Editing a two-helix minibinder against an ATP-grasp domain-containing protein

The starting design is a 63-residue minibinder that lays two helices against an ATP-grasp domain-containing protein.

Target sequence: MNGKEYLIELTNAQFPVIPTIETLDSLDKLPNVETYIVKPKDGADSIGLEFVTKDELIDKFDPESKNTLVQPFINFEYEVSFYFIDKEFQYALYAPDKEQRWELKEYSPTEEDLTFANKFIEWNNLDWGIQRVDACRNEQGELLLVELEDLNPYLSLLELSDETLKNFVEAMKKSLLKTLQLKFEFFL

Starting design: SAQEELRKRIRYTEGLIRQIRRDAEEAQDMGNNGDVGMYIKAEILQDLLNFLKDVLAYLESLA

Modelled complex:
Amino acid sequence: MNGKEYLIELTNAQFPVIPTIETLDSLDKLPNVETYIVKPKDGADSIGLEFVTKDELIDKFDPESKNTLVQPFINFEYEVSFYFIDKEFQYALYAPDKEQRWELKEYSPTEEDLTFANKFIEWNNLDWGIQRVDACRNEQGELLLVELEDLNPYLSLLELSDETLKNFVEAMKKSLLKTLQLKFEFFL
Amino acid sequence: SAQEELRKRIRYTEGLIRQIRRDAEEAQDMGNNGDVGMYIKAEILQDLLNFLKDVLAYLESLA
Repeated sequence: MNGKEYLIELTNAQFPVIPTIETLDSLDKLPNVETYIVKPKDGADSIGLEFVTKDELIDKFDPESKNTLVQPFINFEYEVSFYFIDKEFQYALYAPDKEQRWELKEYSPTEEDLTFANKFIEWNNLDWGIQRVDACRNEQGELLLVELEDLNPYLSLLELSDETLKNFVEAMKKSLLKTLQLKFEFFL
Repeated sequence: SAQEELRKRIRYTEGLIRQIRRDAEEAQDMGNNGDVGMYIKAEILQDLLNFLKDVLAYLESLA
């Protein structure tokens, strides 16, 4: 994904994402919350974030800004990431302590969790490759998409059990062999 | 191109193996003999790396 503009598209299509807008004309698409996040479209995670009240947002938002997104602040229970190869789920990792987001553990998704994640895999509709669906669990128990990574995502492979890592490696090999077979068939 | 994507995967896998090597060195500097899990993961990733390199070499031989 190039930047975060796809979150605006998904918001408009009413997908279960953190609602994201680029103009205050669309403010009615955001829930009414005490705190909003203003962030650059193309910035790295957490860089350039501003936390503002609704009044501060309305007063300070630069309508001529071309690189700014607005989201509601979501008070979440935890973050979880789902990893796919060629639209097939492989493993999930979560951060059980939101104060220590880098301490990841394997997560066992429910069928509802996988249905959620598959919505974005199907929407993105890539024939092959590795994708990571980053989500947060809100206080109501719902998953919301934070980010979809489809270009060489960090895989956190060293956080996996040996068995999960081995299974992932075998799935990557199978995916690559399948892709090579398809390309060979096109040349015949 | 498939070859460019494969080279990116190779570099990423090599980076992970280097990270394991650095982590093992840090553990030794702190008086630990390394985690058995580090060596197992390095072996699994080395197997992947060897496979990716073989596929790349095959694709380059067709050029």

Binder positions run from 1 to 63, and every higher number here belongs to the target. On helix 1, E5 rests against target W128, Y12 meets Y154 and L155, and L16, Q19 and I20 cover L157 and L158. On helix 2, I44, L48, F51, V55 and L59 follow a largely hydrophobic stripe from target L165 to L180. Salt bridges join binder K41 to target D162 and binder D47 to target K173.

All structures here are predicted, and the binding outcomes are computed from them rather than measured. Each candidate is made from, and compared with, the best design so far, called the baseline.

1. Might the F51L candidate bind the target more poorly? Prediction: Yes, much poorer binding is expected. On helix 2, F51 lies against target K173, L176 and L177. Leucine is also hydrophobic but lacks the broad ring, which may matter here. The candidate cannot be placed reliably on the target, so its contacts offer no explanation.

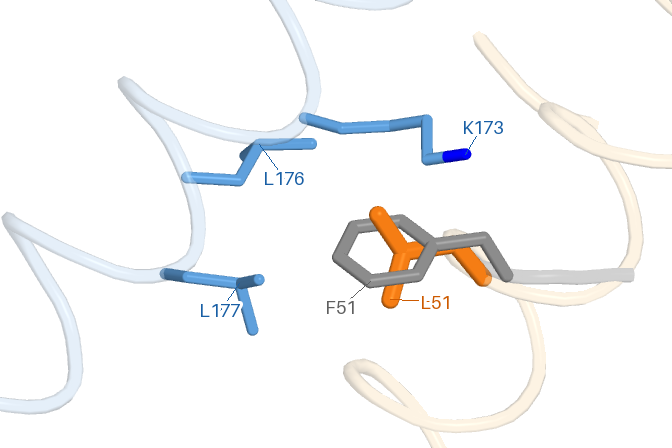
F51L beside target K173, L176 and L177, with the old side chain gray, the new one orange and target residues blue. Each close-up shows one of several predicted models, with close polar atoms joined by dashes; some don't hold up in repeat predictions, and the text doesn't count them.

2. Would dropping F51I from the panel mean missing a better binder? Prediction: No, drop it; modelled binding declines. Isoleucine keeps the contact with target K173 but loses L176 and L177, and binder V55 also parts from L176. The smaller, branched side chain apparently cannot replace the ring in these surroundings.

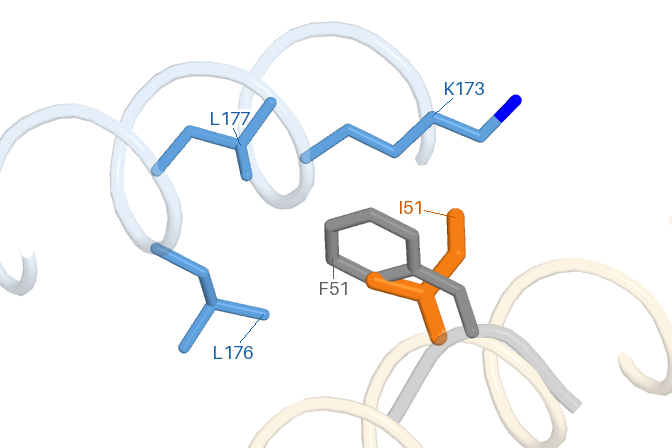
F51I with target K173, L176 and L177.

3. Claim: L16V makes a better binder than the baseline. Agree or disagree? Prediction: Disagree; it should bind worse. L16 reaches from helix 1 to target L157, whereas valine finds no consistent partner. One carbon shorter, it is probably unable to span the gap.

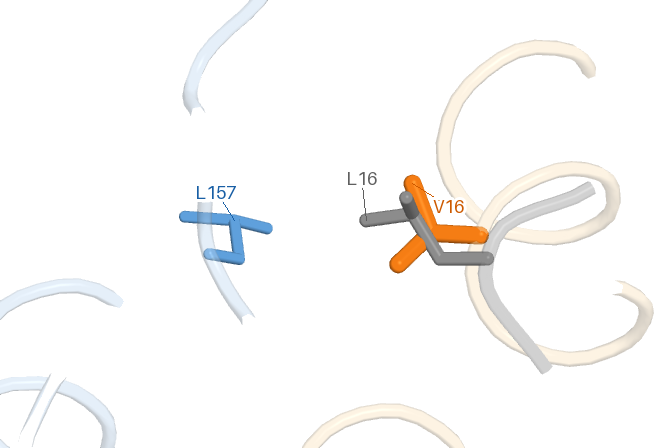
L16V beside target L157.

4. Would D47E bind better or worse than the baseline? Prediction: Worse. D47, on helix 2, forms a salt bridge with target K173 while sitting near the negatively charged E170. Glutamate carries the same charge as aspartate but holds no lasting contact here. The lost salt bridge is one possible cost of its longer, more flexible side chain.

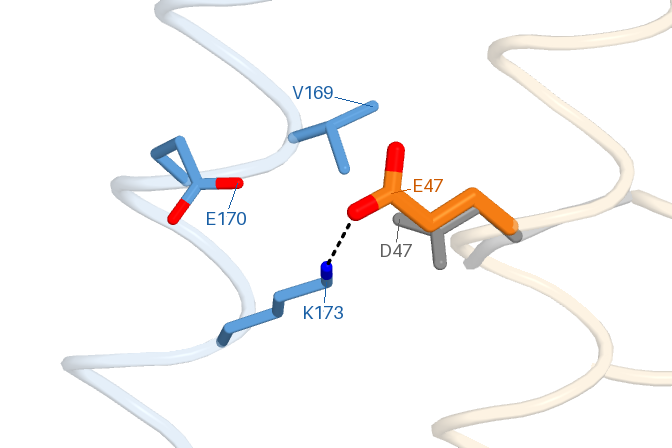
D47E with target V169, E170 and K173.

5. Might L48M be expected to weaken binding? Prediction: Yes, it should bind more poorly. L48 sits midway along helix 2 against target V169 and M172, and methionine retains only V169. Binder Y12 and K41 also lose their packing against target L155 and L158, respectively. Leucine's forked tip may fill this spot better than an unbranched chain.

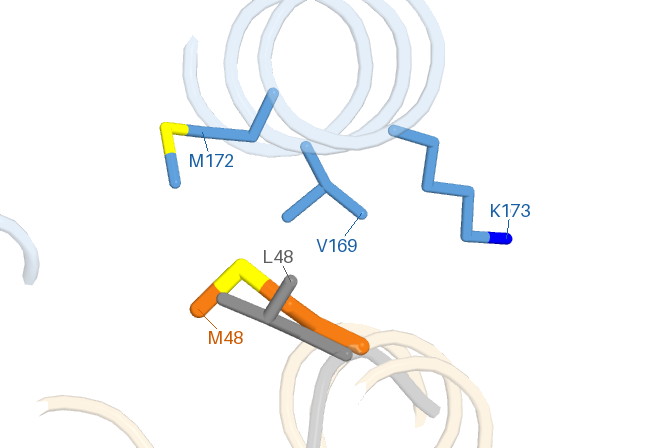
L48M among target V169, M172 and K173.

6. Suppose A2M is left off the panel. Would a better binder be missed? Prediction: Yes, keep it; it should bind far better. At the start of helix 1, alanine only grazes target K183. Methionine reaches W128 and L176, plausibly anchoring this end of the binder on hydrophobic surface, although Y12 loses its packing on target L155. A2M joins the baseline.

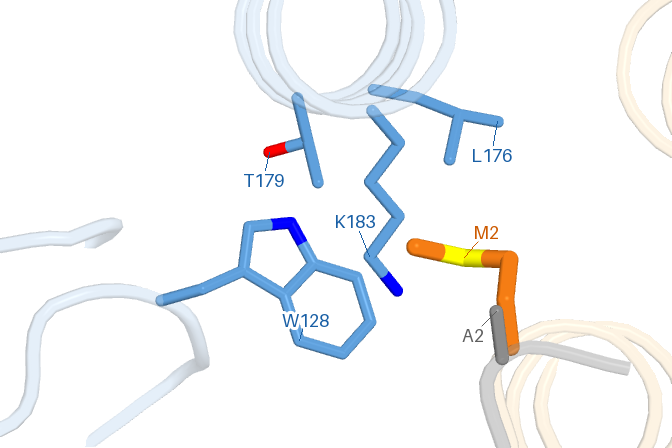
A2M with target W128, L176, T179 and K183.

7. Claim: R9H+D47E improves on the baseline. Agree or disagree? Prediction: Disagree; weaker binding is expected. In this baseline, R9 on helix 1 lies against target W128 and M172. Histidine keeps only M172, and binder M2 and E5 lose W128 as well. E47 preserves the salt bridge to target K173 this time. Uncovering W128 may hurt, but D47E was already unfavorable alone, so the decline cannot be pinned on histidine.

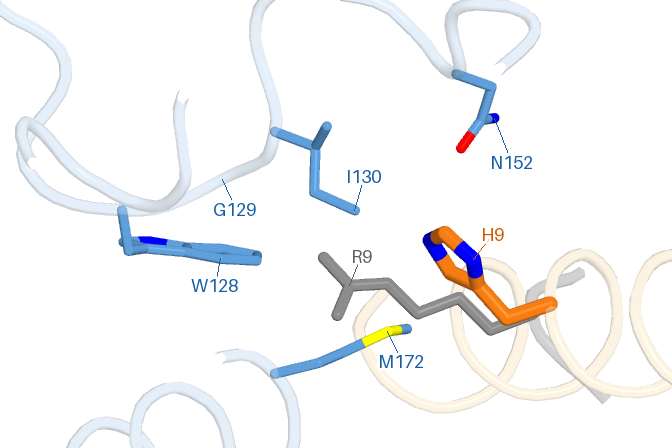
R9H with target W128, I130, N152 and M172.

8. Would F51I+L52I bind better or worse than the baseline? Prediction: Far worse. Position 51 gives up target K173 and L177, while its neighbor at 52 only brushes L176 before and after. The binder shifts, with M2 and L6 losing target L176 and R9 losing M172. Two adjacent side chains that branch near the backbone may change how helix 2 settles.

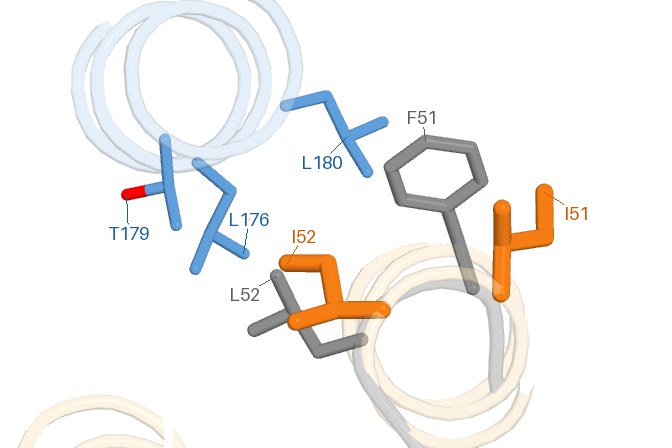
F51I+L52I near target L176, T179 and L180, with the old binder laid onto the new pose.

9. Might K41E+Y58A bind more poorly? Prediction: Yes, a large decline is expected. K41, on helix 2, touches target L158 and L165, donates a hydrogen bond to the L160 backbone and pairs with D162. Glutamate keeps only L165 and puts a negative charge beside the negative D162. Position 58 has no regular target contact in either form, so charge reversal is the likelier cause, though it is not tested alone.

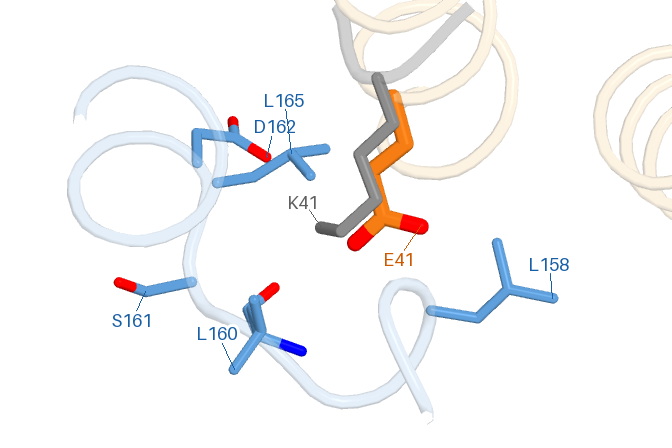
K41E with target L158, L160, D162 and L165.

10. Would skipping V55I mean missing a better binder? Prediction: No, it should bind about the same. V55, late in helix 2, touches target L176, and isoleucine extends that contact to L180. The added hydrophobic contact brings no clear predicted benefit, so the baseline keeps valine.

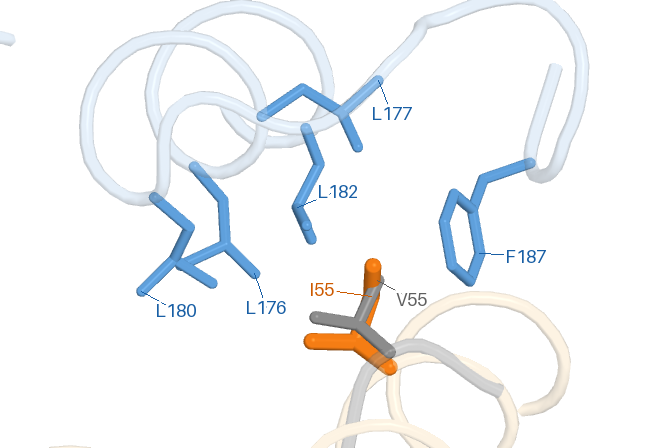
V55I with target L176, L177 and L180.

11. Claim: F51I+V55A is a better binder than the baseline. Agree or disagree? Prediction: Agree, it should bind better. I51 keeps target K173 and trades L177 for F187, while A55 still touches L176. On helix 1, K8 and R9 gain target N152, and R9 hydrogen-bonds to the P153 backbone, as that helix gives up contacts with L176 and M172. Since F51I fared poorly in earlier candidates, the smaller neighbor one turn away may let it settle differently. V55A is not tested alone, so credit goes to the pair, and both edits join A2M in the baseline.

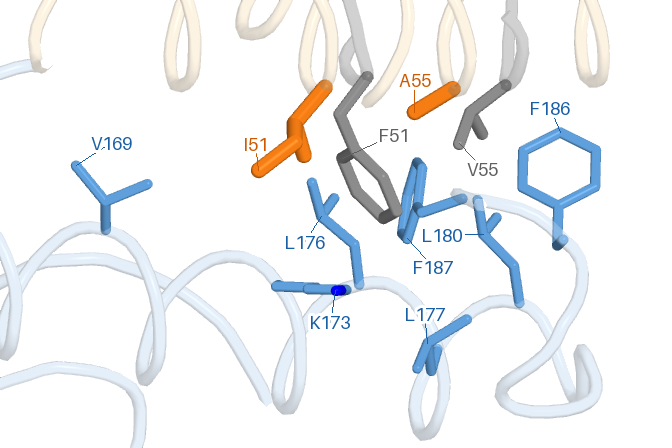
F51I+V55A with target K173, L176, L177 and F187.

12. Would R9H alone bind better or worse than this baseline? Prediction: Neither; about the same. Arginine hydrogen-bonds to target N152 and the P153 backbone and leans on L155. Histidine instead meets I130, while binder Y12 picks up L155. The new packing may offset the lost bonds, or those bonds may contribute little. R9 stays.

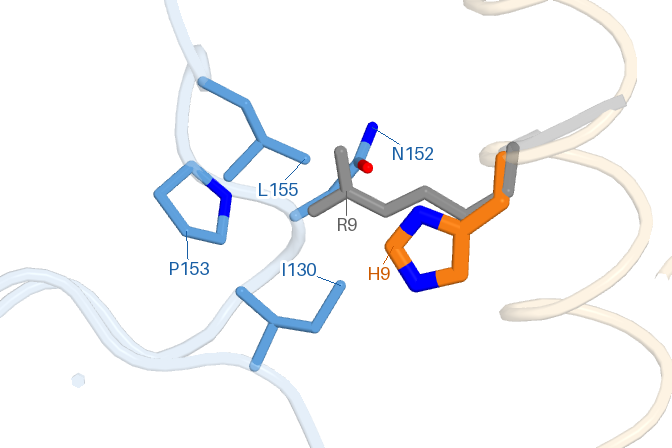
R9H with target I130, N152, P153 and L155.

13. Might K8G+M30A bind the target more poorly? Prediction: No; binding should be similar. Both positions are on helix 1. K8 rests on target N152, which glycine scarcely reaches, and neither residue at 30 engages the target consistently. Neither long side chain appears essential, and the baseline is unchanged.

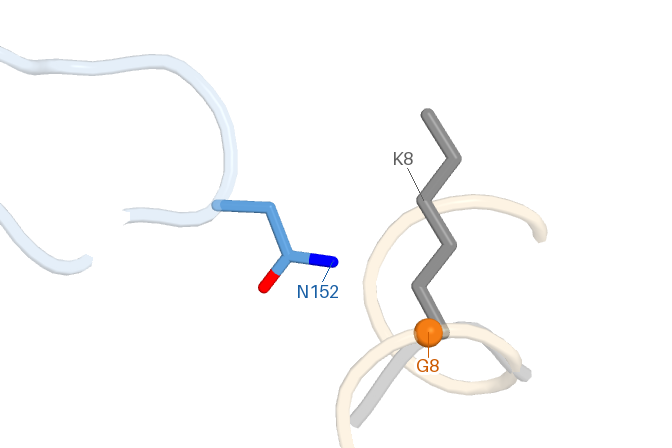
K8G beside target N152.

14. If L16M+D54M were dropped, would a better binder go with it? Prediction: No, modelled binding is about equal. M16 covers target L157 and L158 just as leucine does, consistent with this position needing more reach than valine offers. On helix 2, M54 meets the same F186 and F187 as aspartate. Methionine might seem a better partner for those rings, but the pair shows no gain and is not carried forward.

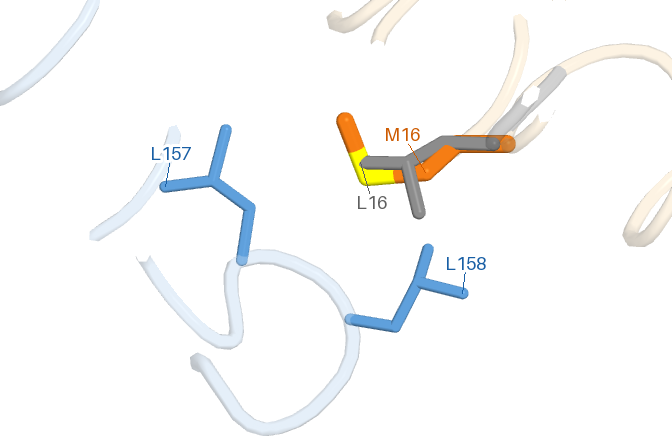
L16M with target L157 and L158.

15. Claim: A55T binds better than the baseline. Agree or disagree? Prediction: Disagree; it should bind far worse. Alanine touches target L176, whereas threonine meets L180. Binder I51 loses target F187, M2 loses L180 and K41 loses L158. Size alone is an unlikely explanation, because valine and isoleucine were tolerated here alongside F51. A branched side chain may fit badly next to I51, and the hydroxyl may be ill suited to these leucines.

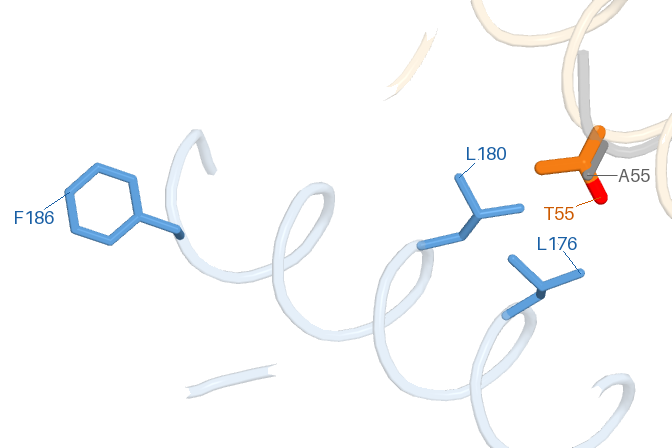
A55T with target L176, L180 and F186.

16. Would K8G by itself bind better or worse? Prediction: Neither; it should match the baseline. Removing the lysine side chain again leaves only a glancing contact with target N152. With M30 left intact, this more directly suggests that the contact adds little. The baseline keeps K8.

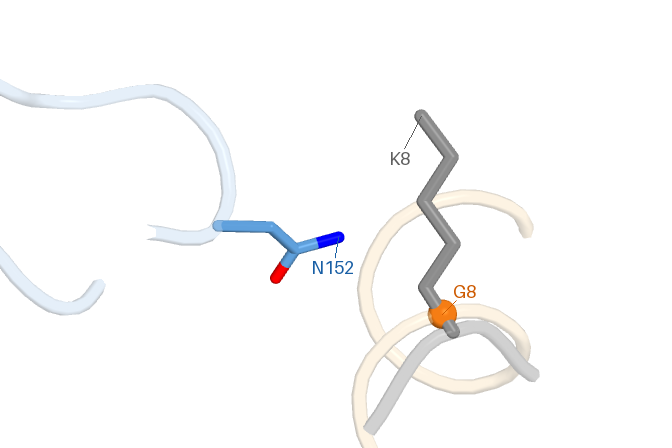
K8G next to target N152.

17. Might I44E+I51D be expected to bind more poorly? Prediction: Yes, far more poorly. I44 nestles against target D162, L165 and K166, and I51 against K173 and F187. With both made acidic, the binder adopts a different pose: E44 forms a salt bridge with K173 but lies near E170, and D51 just skims L180. Burying charges means stripping away their water, a cost the new salt bridge probably cannot repay. Either edit or both could be responsible.

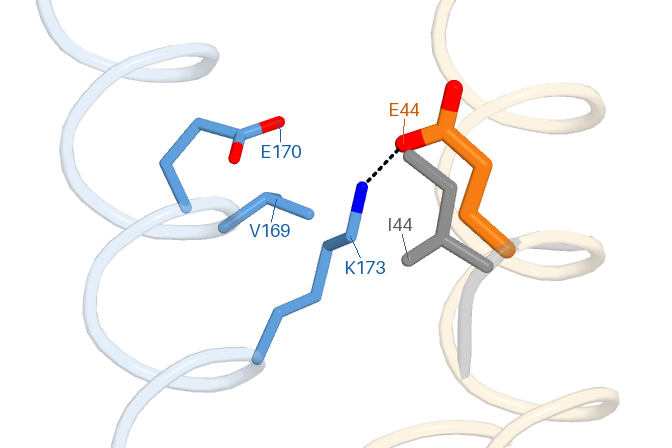
I44E near target V169, E170 and K173, with the old binder laid onto the new pose.

18. Would leaving out I44W mean missing a better binder? Prediction: No, drop it; computed binding falls sharply. Tryptophan keeps target D162 and K166 but loses L165, isoleucine's hydrophobic partner. Contacts rearrange elsewhere too, with binder R9 leaving target N152, P153 and L155 for M172. The large ring is probably too bulky to sit where isoleucine does.

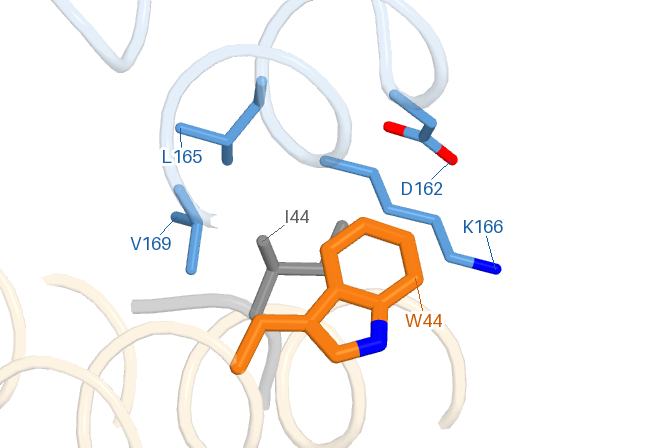
I44W with target D162, L165, K166 and V169.

The best design overall is candidate 11, carrying A2M+F51I+V55A. It is predicted to bind far better than the start, and its interface is modelled with confidence.

Final design: SMQEELRKRIRYTEGLIRQIRRDAEEAQDMGNNGDVGMYIKAEILQDLLNILKDALAYLESLA

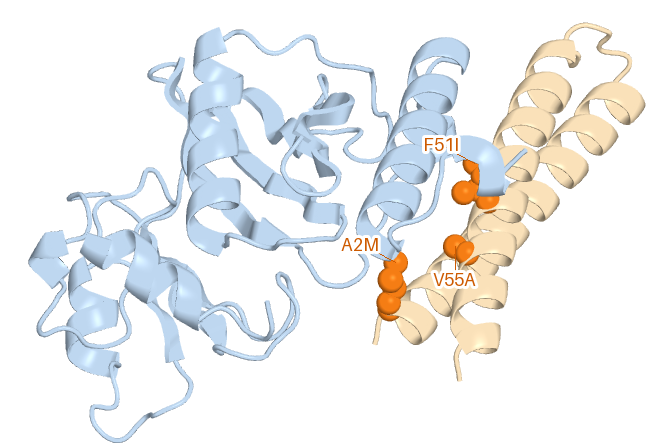
The final complex, with the target pale blue, the binder pale orange and the side chains from A2M+F51I+V55A as orange spheres.

For this target, the predictions favor a closely fitted hydrophobic face. On helix 1, that means a long nonpolar side chain such as methionine at position 2, reaching target W128, T179 and L180, and leucine or methionine at 16 to cover L157 and L158. On helix 2, they favor isoleucine at 44 against target L165 and leucine at 48 against V169 and M172. Lysine at 41 appears to supply both packing and a positive partner for target D162.

Binder positions 51 and 55 are best chosen together: phenylalanine is preferred at 51 when 55 is valine, but isoleucine with alanine is predicted to do better still. Positions 8, 9, 30 and 54 look more forgiving in the final design. The predictions argue against shortening 16, lengthening the aspartate at 47, putting a bulky ring at 44 or placing threonine at 55 beside I51. They also disfavor acidic residues at 41, 44 and 51, though that evidence comes from paired edits.